# Side-chain changes at a nanobody interface with a DNA repair methyltransferase

A protein surface that mixes charged and nonpolar groups poses a chemical problem: a binder gains by covering the nonpolar parts, but pays for stripping water from the charges beside them. The site considered here is such a surface, on methylated-DNA--protein-cysteine methyltransferase from Pseudomonadota.

Target sequence: MNAGPDPQADPGAALTALLGQPPQGPAALAAAWFDTPLGAMIAVADSDRLHLLEFVEREALPAELRRLAKGAGGRIGPGRTAVTDRAEAQITAYFASGLTAFDLPLALHGTDFQQQVWRELQRLPAGATISYAELARRIGRPSAIRAVARANGANQIAVVIPCHRVIGSDGGLTGYGGGLWRKRALLDHETRHFPA

Starting nanobody sequence: QVQLVESGGALVQPGGSLRLSCAASGFTVSSAYMRWYRQAPGKEREWVAGILGDDDFTSYEDSVEGRFTISRDDARNTVYLQMNSLKPEDTAVYYCAALVVVSPYEIKTYWGQGTQVTVSS

This is the structural model for those sequences.
């Protein structure tokens, strides 16, 4: 629901719905919601690192959160950390055209190959795009285009890890876990305000 | 000192139009996430519309989409809510809010005092 920009209104109920059970015990990770022009986002962080940042309407979000919670011993609770506050501030500045490079400490949850892809994505500046084939080439795996595309789509830190900047060789958007309309909106925003 | 001052609330008949203003000081409206909320008697405050960045990033609550338009005048540092085709269920106190990025690490939320809109025959 995009109607409520107050992420503290009932974060416990929202988190219970996503996890399938009430948050329990002292939280290892805190989940905070904030609104953007492209829909609400959820940030999940500890005191040191951002573990997840997603548009709430992402279909895979409940599965992603449940997987993260298992790694955290089932201890994701509602709350804010300095890192969730920082993520909200930088995402808001990005949409206000005041931020072209994110400065957030990330915890990357994935295989070595996935993390290699995600680290290479972080080198793409706003206003630039590359193809899936070029991304595969940059990580030294030019024949692994399908695997690179799957890793690109498995990104759990939306916008900050710019998987939306990878497009087809013909310029087609192909796919985006938050919906093609969001990918188009992000790219249009960057073209308009952060030309390469 | 950040301040938001709403104005323009009035009594109007159903089907009428009204334009609310939110004059801001202490920050630049173009650099903040500006929002309108409303609170009807006996109900919780609910989000109505928001604007962030250039005009391409506007959003609306479902029941007002197509009837209300949020806009911004950067020269006057003011945000507007144009309300058309007003219905009795639009009766509420309307609040302006600003999410202001005060550092790379912090957003602060500021609220206006509210302006009363009454839609009644």

Structures and outcomes alike are computed, not measured, with shifts in binding reflecting how a model rates each variant's interface. Each step is made on the current lead, the best design so far, and is compared with it.

## The CDR1 and CDR2 face

Step 1 makes the change R35W in the binder's CDR1. The starting design cannot be placed reliably on the target, so R35 has no assignable partners. The variant comes out behind in the prediction and is dropped. Its placement is also uncertain, leaving no contacts to explain the result.

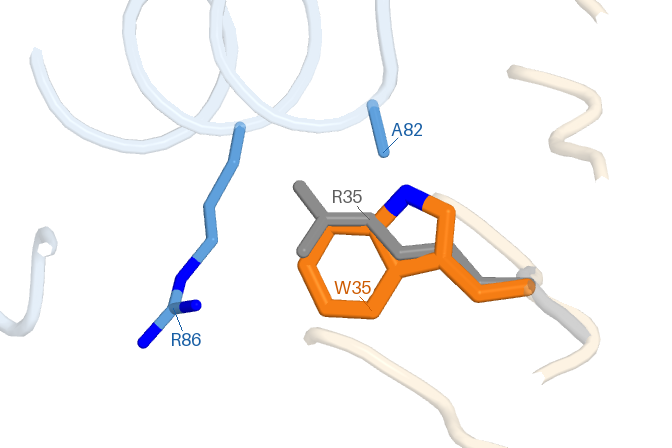
R35W near target A82 and R86, with the old binder laid onto the new pose, the old side chain gray, the new one orange and target residues blue. Only one of the repeated predictions is pictured each time, with dashes for its possible hydrogen bonds; the description keeps to bonds found in a majority of the models.

Step 2 makes L52I in CDR2, where the leucine likewise has no defined contacts. Predicted affinity increases, and the variant becomes the current lead. The binder now adopts a well-defined pose, with I52 against target P37, F95 and A96. Isoleucine matches leucine in size but branches closer to the backbone, a shape that may fit this nonpolar patch more snugly.

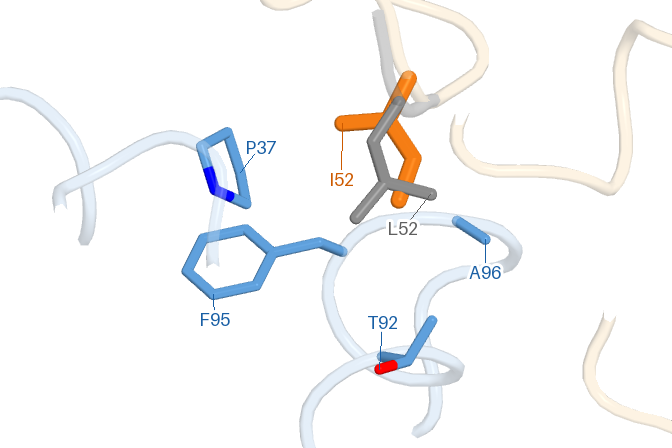
L52I with target P37, T92, F95 and A96.

## Loop contacts around the site

Step 3 combines S30R+Y105P. In CDR1, S30 only grazes target A96, while Y105 in CDR3 rests against target R86. Predicted affinity decreases sharply, and neither change is kept. The model no longer settles on a pose, and this step alone cannot divide the blame between the two changes.

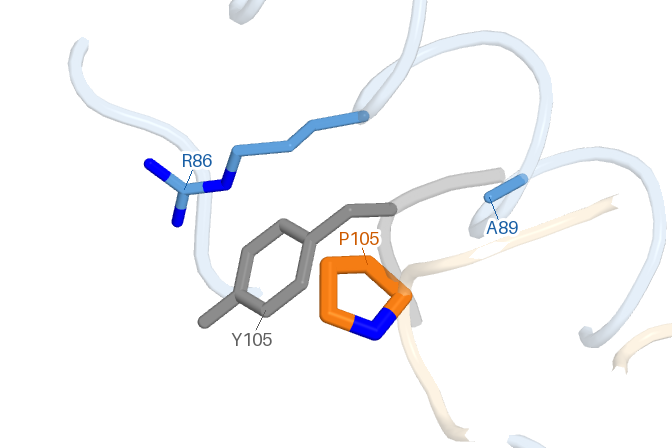
Y105P with target R86 and A89.

Step 4 pairs R35V+D55Y. Binder R35 forms a salt bridge with target D35, and D55 in CDR2 lightly contacts target R192 and H193. The pair comes out far behind in the prediction and is discarded. No dependable pose remains. Valine cannot make the salt bridge, and tyrosine replaces a negative charge near a target arginine with a bulky ring, so either change could be responsible.

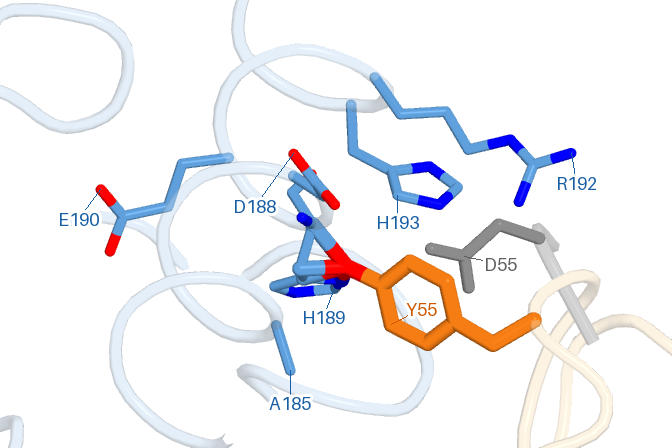
D55Y with target A185, D188, H189, E190, R192 and H193.

Step 5 makes Y105P alone, replacing the ring that lies against target R86. There is a large decrease in predicted affinity, so the current lead stands. The pose is again undefined, showing that this change is damaging without S30R. Proline removes the aromatic surface and restricts the backbone, which may distort CDR3.

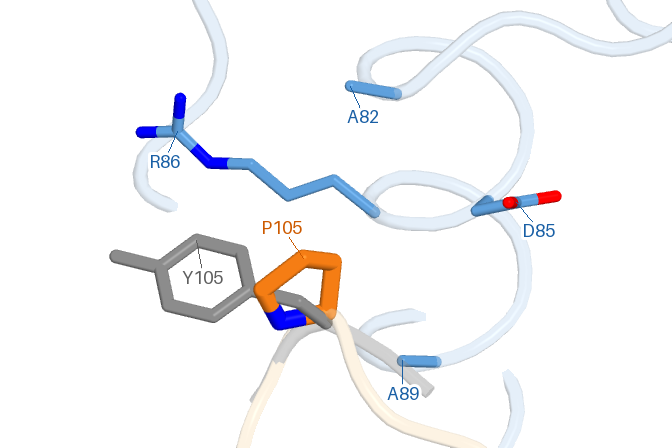
Y105P with target A82, D85, R86 and A89.

## The target helix and the neighboring strand

Step 6 makes I107V in CDR3, where the isoleucine lies on target helix residues E88, A89 and T92. Predicted affinity is essentially unchanged, and the change is not carried forward. V107 keeps E88 and A89 but loses T92. Elsewhere, binder Y33 gains contact with target D35, and binder D55 hydrogen-bonds to target H189. The missing methyl group appears dispensable, or these gains offset it.

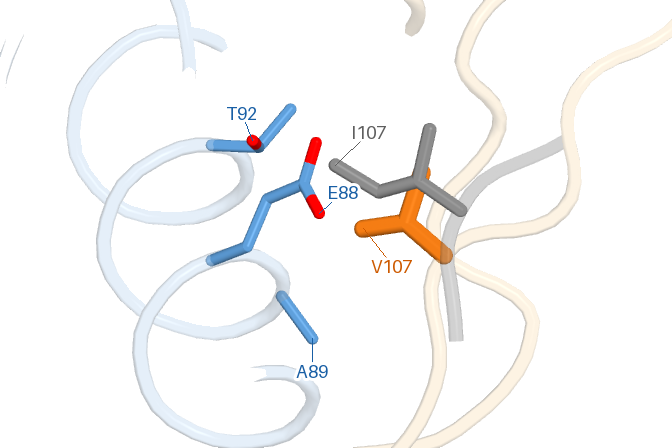
I107V with target E88, A89 and T92.

Step 7 makes Y33F in CDR1. The tyrosine covers target T36 and P37 and hydrogen-bonds to the T36 backbone. The variant comes out about level in the prediction and is not adopted. F33 lacks that bond but contacts target D35, T36 and P37. Binder D55 gains contacts with target H189 and H193, and the backbone of binder P104 bonds to target Q90. The ring seems to matter more than its hydroxyl.

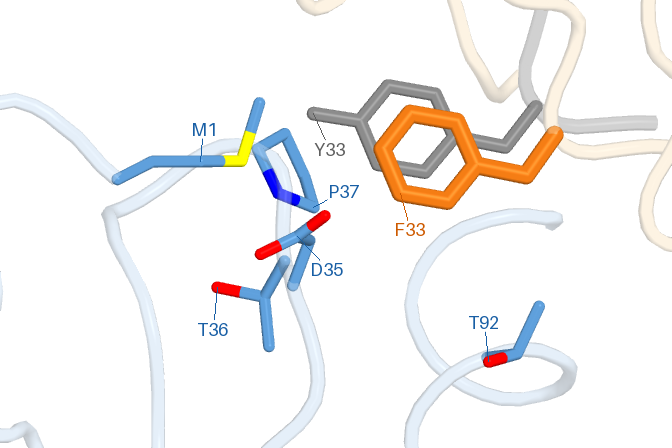
Y33F with target M1, D35, T36, P37 and T92.

Step 8, Y105F, removes the hydroxyl from the CDR3 tyrosine beside target R86. Predicted affinity decreases, and tyrosine stays. F105 still leans on R86, and binder D55 gains a hydrogen bond to target H189, so the contacts do not explain the loss. A polar tip may simply suit these charged surroundings better.

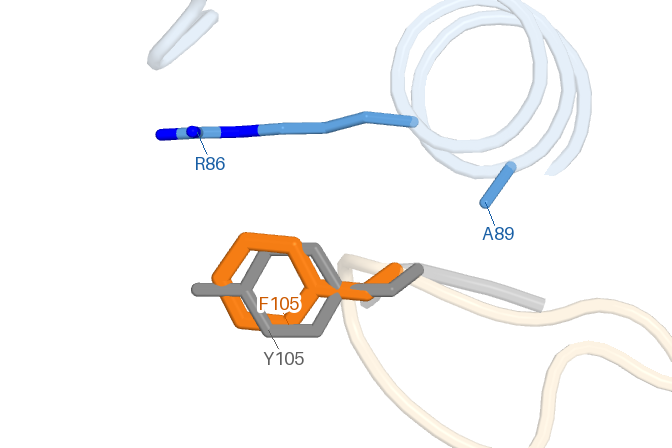
Y105F with target R86 and A89.

Step 9 makes S31I at a CDR1 serine that only brushes target A96. Predicted binding hardly moves, and the current lead is retained. Isoleucine makes the same marginal contact, suggesting that the position is too peripheral for extra nonpolar surface to be buried.

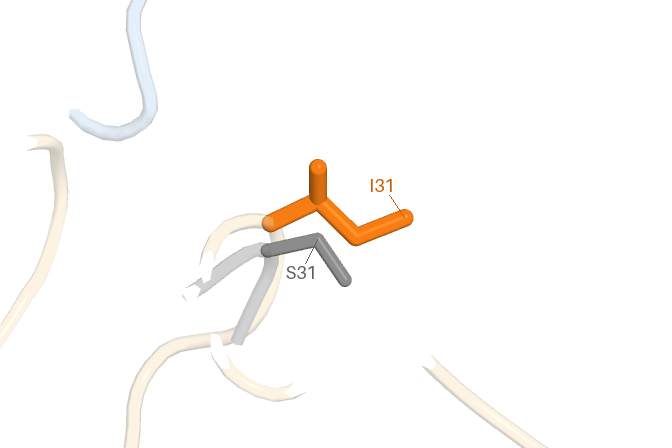
S31I, with no target residue close enough to be drawn.

Step 10 makes L99K in CDR3, where the leucine has no consistent contact with the target. The variant comes out ahead in the prediction and becomes the current lead. K99 forms salt bridges with target D35 and E88, linking the strand and the helix. New contacts also join binder Y33 to target D35, binder V101 to target A89, and the binder P104 backbone to target Q90. The likely explanation is that lysine is long enough to bring a positive charge to both carboxylates.

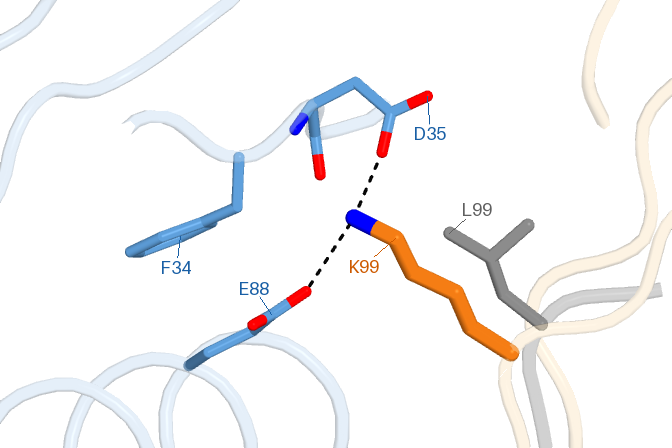
L99K with target F34, D35 and E88.

Step 11 makes I107H, replacing the side chain that sits on target E88, A89 and T92. Predicted affinity decreases steeply, and the change is rejected. The variant has no reliable placement. A flat, polar imidazole probably fits poorly where a branched aliphatic group meets the helix.

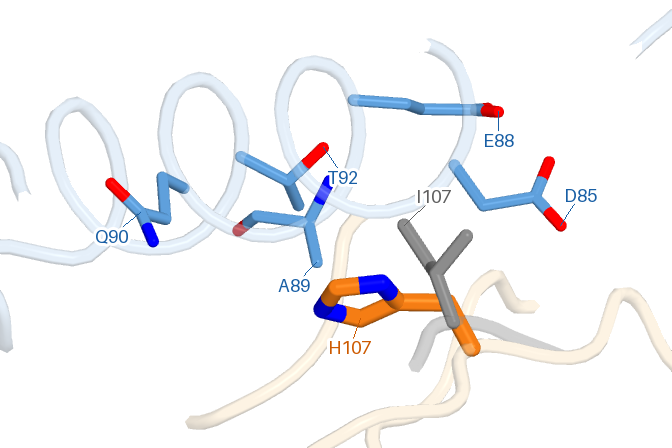
I107H, with the variant laid onto the earlier design's pose, near target D85, E88, A89, Q90 and T92.

Step 12 combines Y33F+I107V. Binder Y33 contacts target D35, T36 and P37 and bonds to the T36 backbone, while binder I107 meets target E88, A89 and T92. Predicted affinity increases, and both changes enter the current lead. F33 keeps its packing without the hydrogen bond, V107 gives up T92, and binder K99 now touches that threonine. The V101 and P104 contacts gained in step 10 disappear, as does a hydrogen bond from binder Y105 to target D103.

Each change was neutral alone before L99K, so the smaller side chains may give the lysine room to settle. Neither is tested alone alongside K99, however, and the credit cannot be divided.

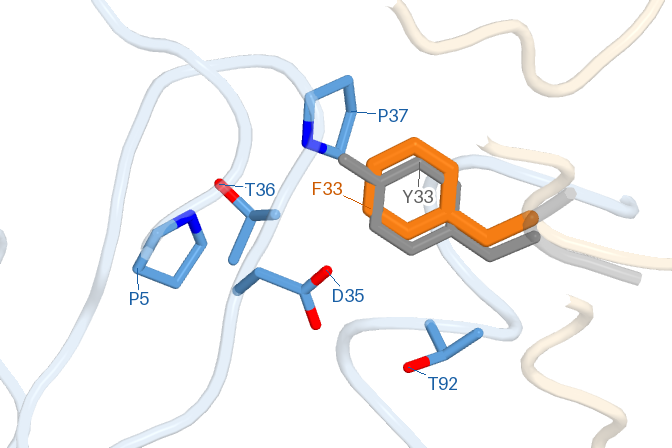
Y33F with target P5, D35, T36, P37 and T92.

## The nonpolar patch, the helix and the rim

Step 13 pairs F57L+P104R. In CDR2, F57 lies against target P37, L38, F95 and H189, while P104 in CDR3 skims target R86, A89 and Q90. This pair comes out ahead in the prediction and is carried forward. L57 retains P37, L38 and F95 but leaves H189. R104 forms a salt bridge with target D103, although it also approaches the positive charge of R86. The new ion pair may outweigh that repulsion, or leucine may suit the patch better; the step does not separate these possibilities.

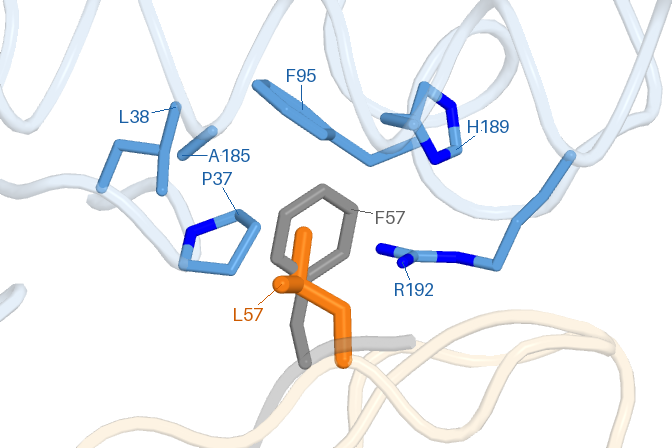
F57L with target P37, L38, F95, A185, H189 and R192.

Step 14 makes V107G. In the current lead, this valine touches target E88 and A89 and now reaches T92 as well. The prediction puts the variant far behind, so valine is kept. No trustworthy pose is found. Glycine presumably leaves a gap against the helix and makes CDR3 more flexible. Together with the histidine result, this points to a need for a compact, nonpolar side chain.

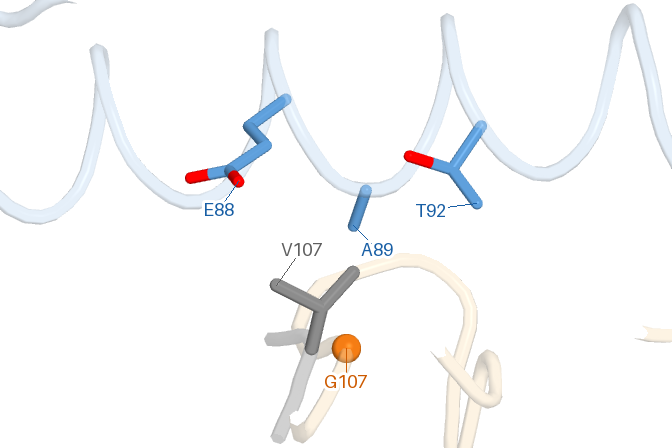
V107G with target E88, A89 and T92.

Step 15 makes S31T at the binder serine that grazes target A96. Predicted affinity stays about the same, and the change is not retained. T31 touches A96 just as lightly. The backbone of binder R104 gains a hydrogen bond to target Q90, while binder D55 loses a salt bridge with target R192. As with isoleucine, the side chain at position 31 seems too remote to matter much.

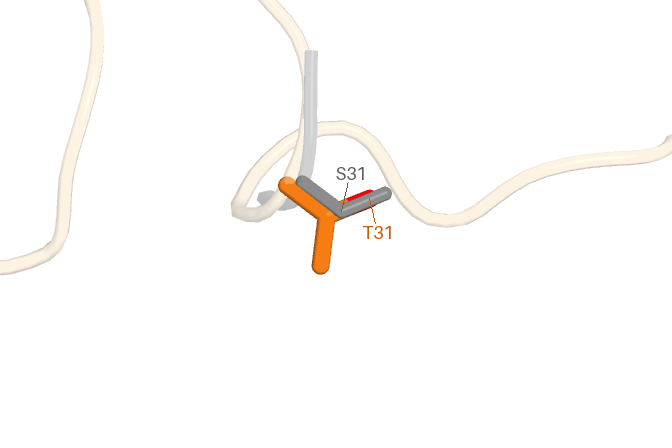
S31T, with no target residue near enough to be shown.

## The interface as a whole

The best design is the one from step 13, carrying Y33F+L52I+F57L+L99K+P104R+I107V. It comes out far ahead of the starting nanobody in the prediction, with a confidently modelled interface.

Final sequence: QVQLVESGGALVQPGGSLRLSCAASGFTVSSAFMRWYRQAPGKEREWVAGIIGDDDLTSYEDSVEGRFTISRDDARNTVYLQMNSLKPEDTAVYYCAAKVVVSRYEVKTYWGQGTQVTVSS

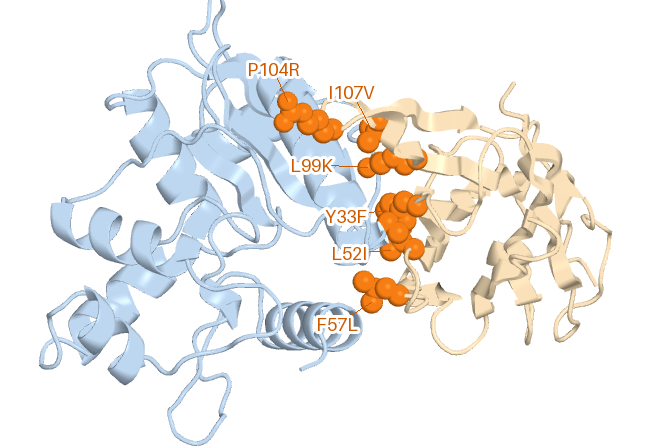
The whole final complex, with the target pale blue, the binder pale orange and side chains that differ from the start as orange spheres.

The predictions favor nonpolar cover for the target patch formed by P37, L38, F95 and A96. Binder I52, L57 and F33 supply it, with isoleucine preferred over leucine at position 52. Along the target helix, binder V101 meets T92 and A93, and binder position 107 favors valine or isoleucine against E88, A89 and T92. At binder position 105, beside target R86, tyrosine does better than phenylalanine.

Around this packing, the predictions favor complementary charges. The clearest case is binder K99 between target D35 and E88. Binder R35 and framework Y37 also engage target D35, binder D55 pairs with target R192, and binder R104 pairs with target D103, although the separate contributions of these contacts are not established.

The changes to avoid are proline at binder position 105, histidine or glycine at 107, and R35V+D55Y, all of which lose the modelled pose. R35W is also unfavorable in the starting design, and enlarging binder S31 brings no predicted gain. Overall, the predictions favor closely fitted nonpolar side chains on the patch and helix, with a positive charge reaching the acidic pair beside them.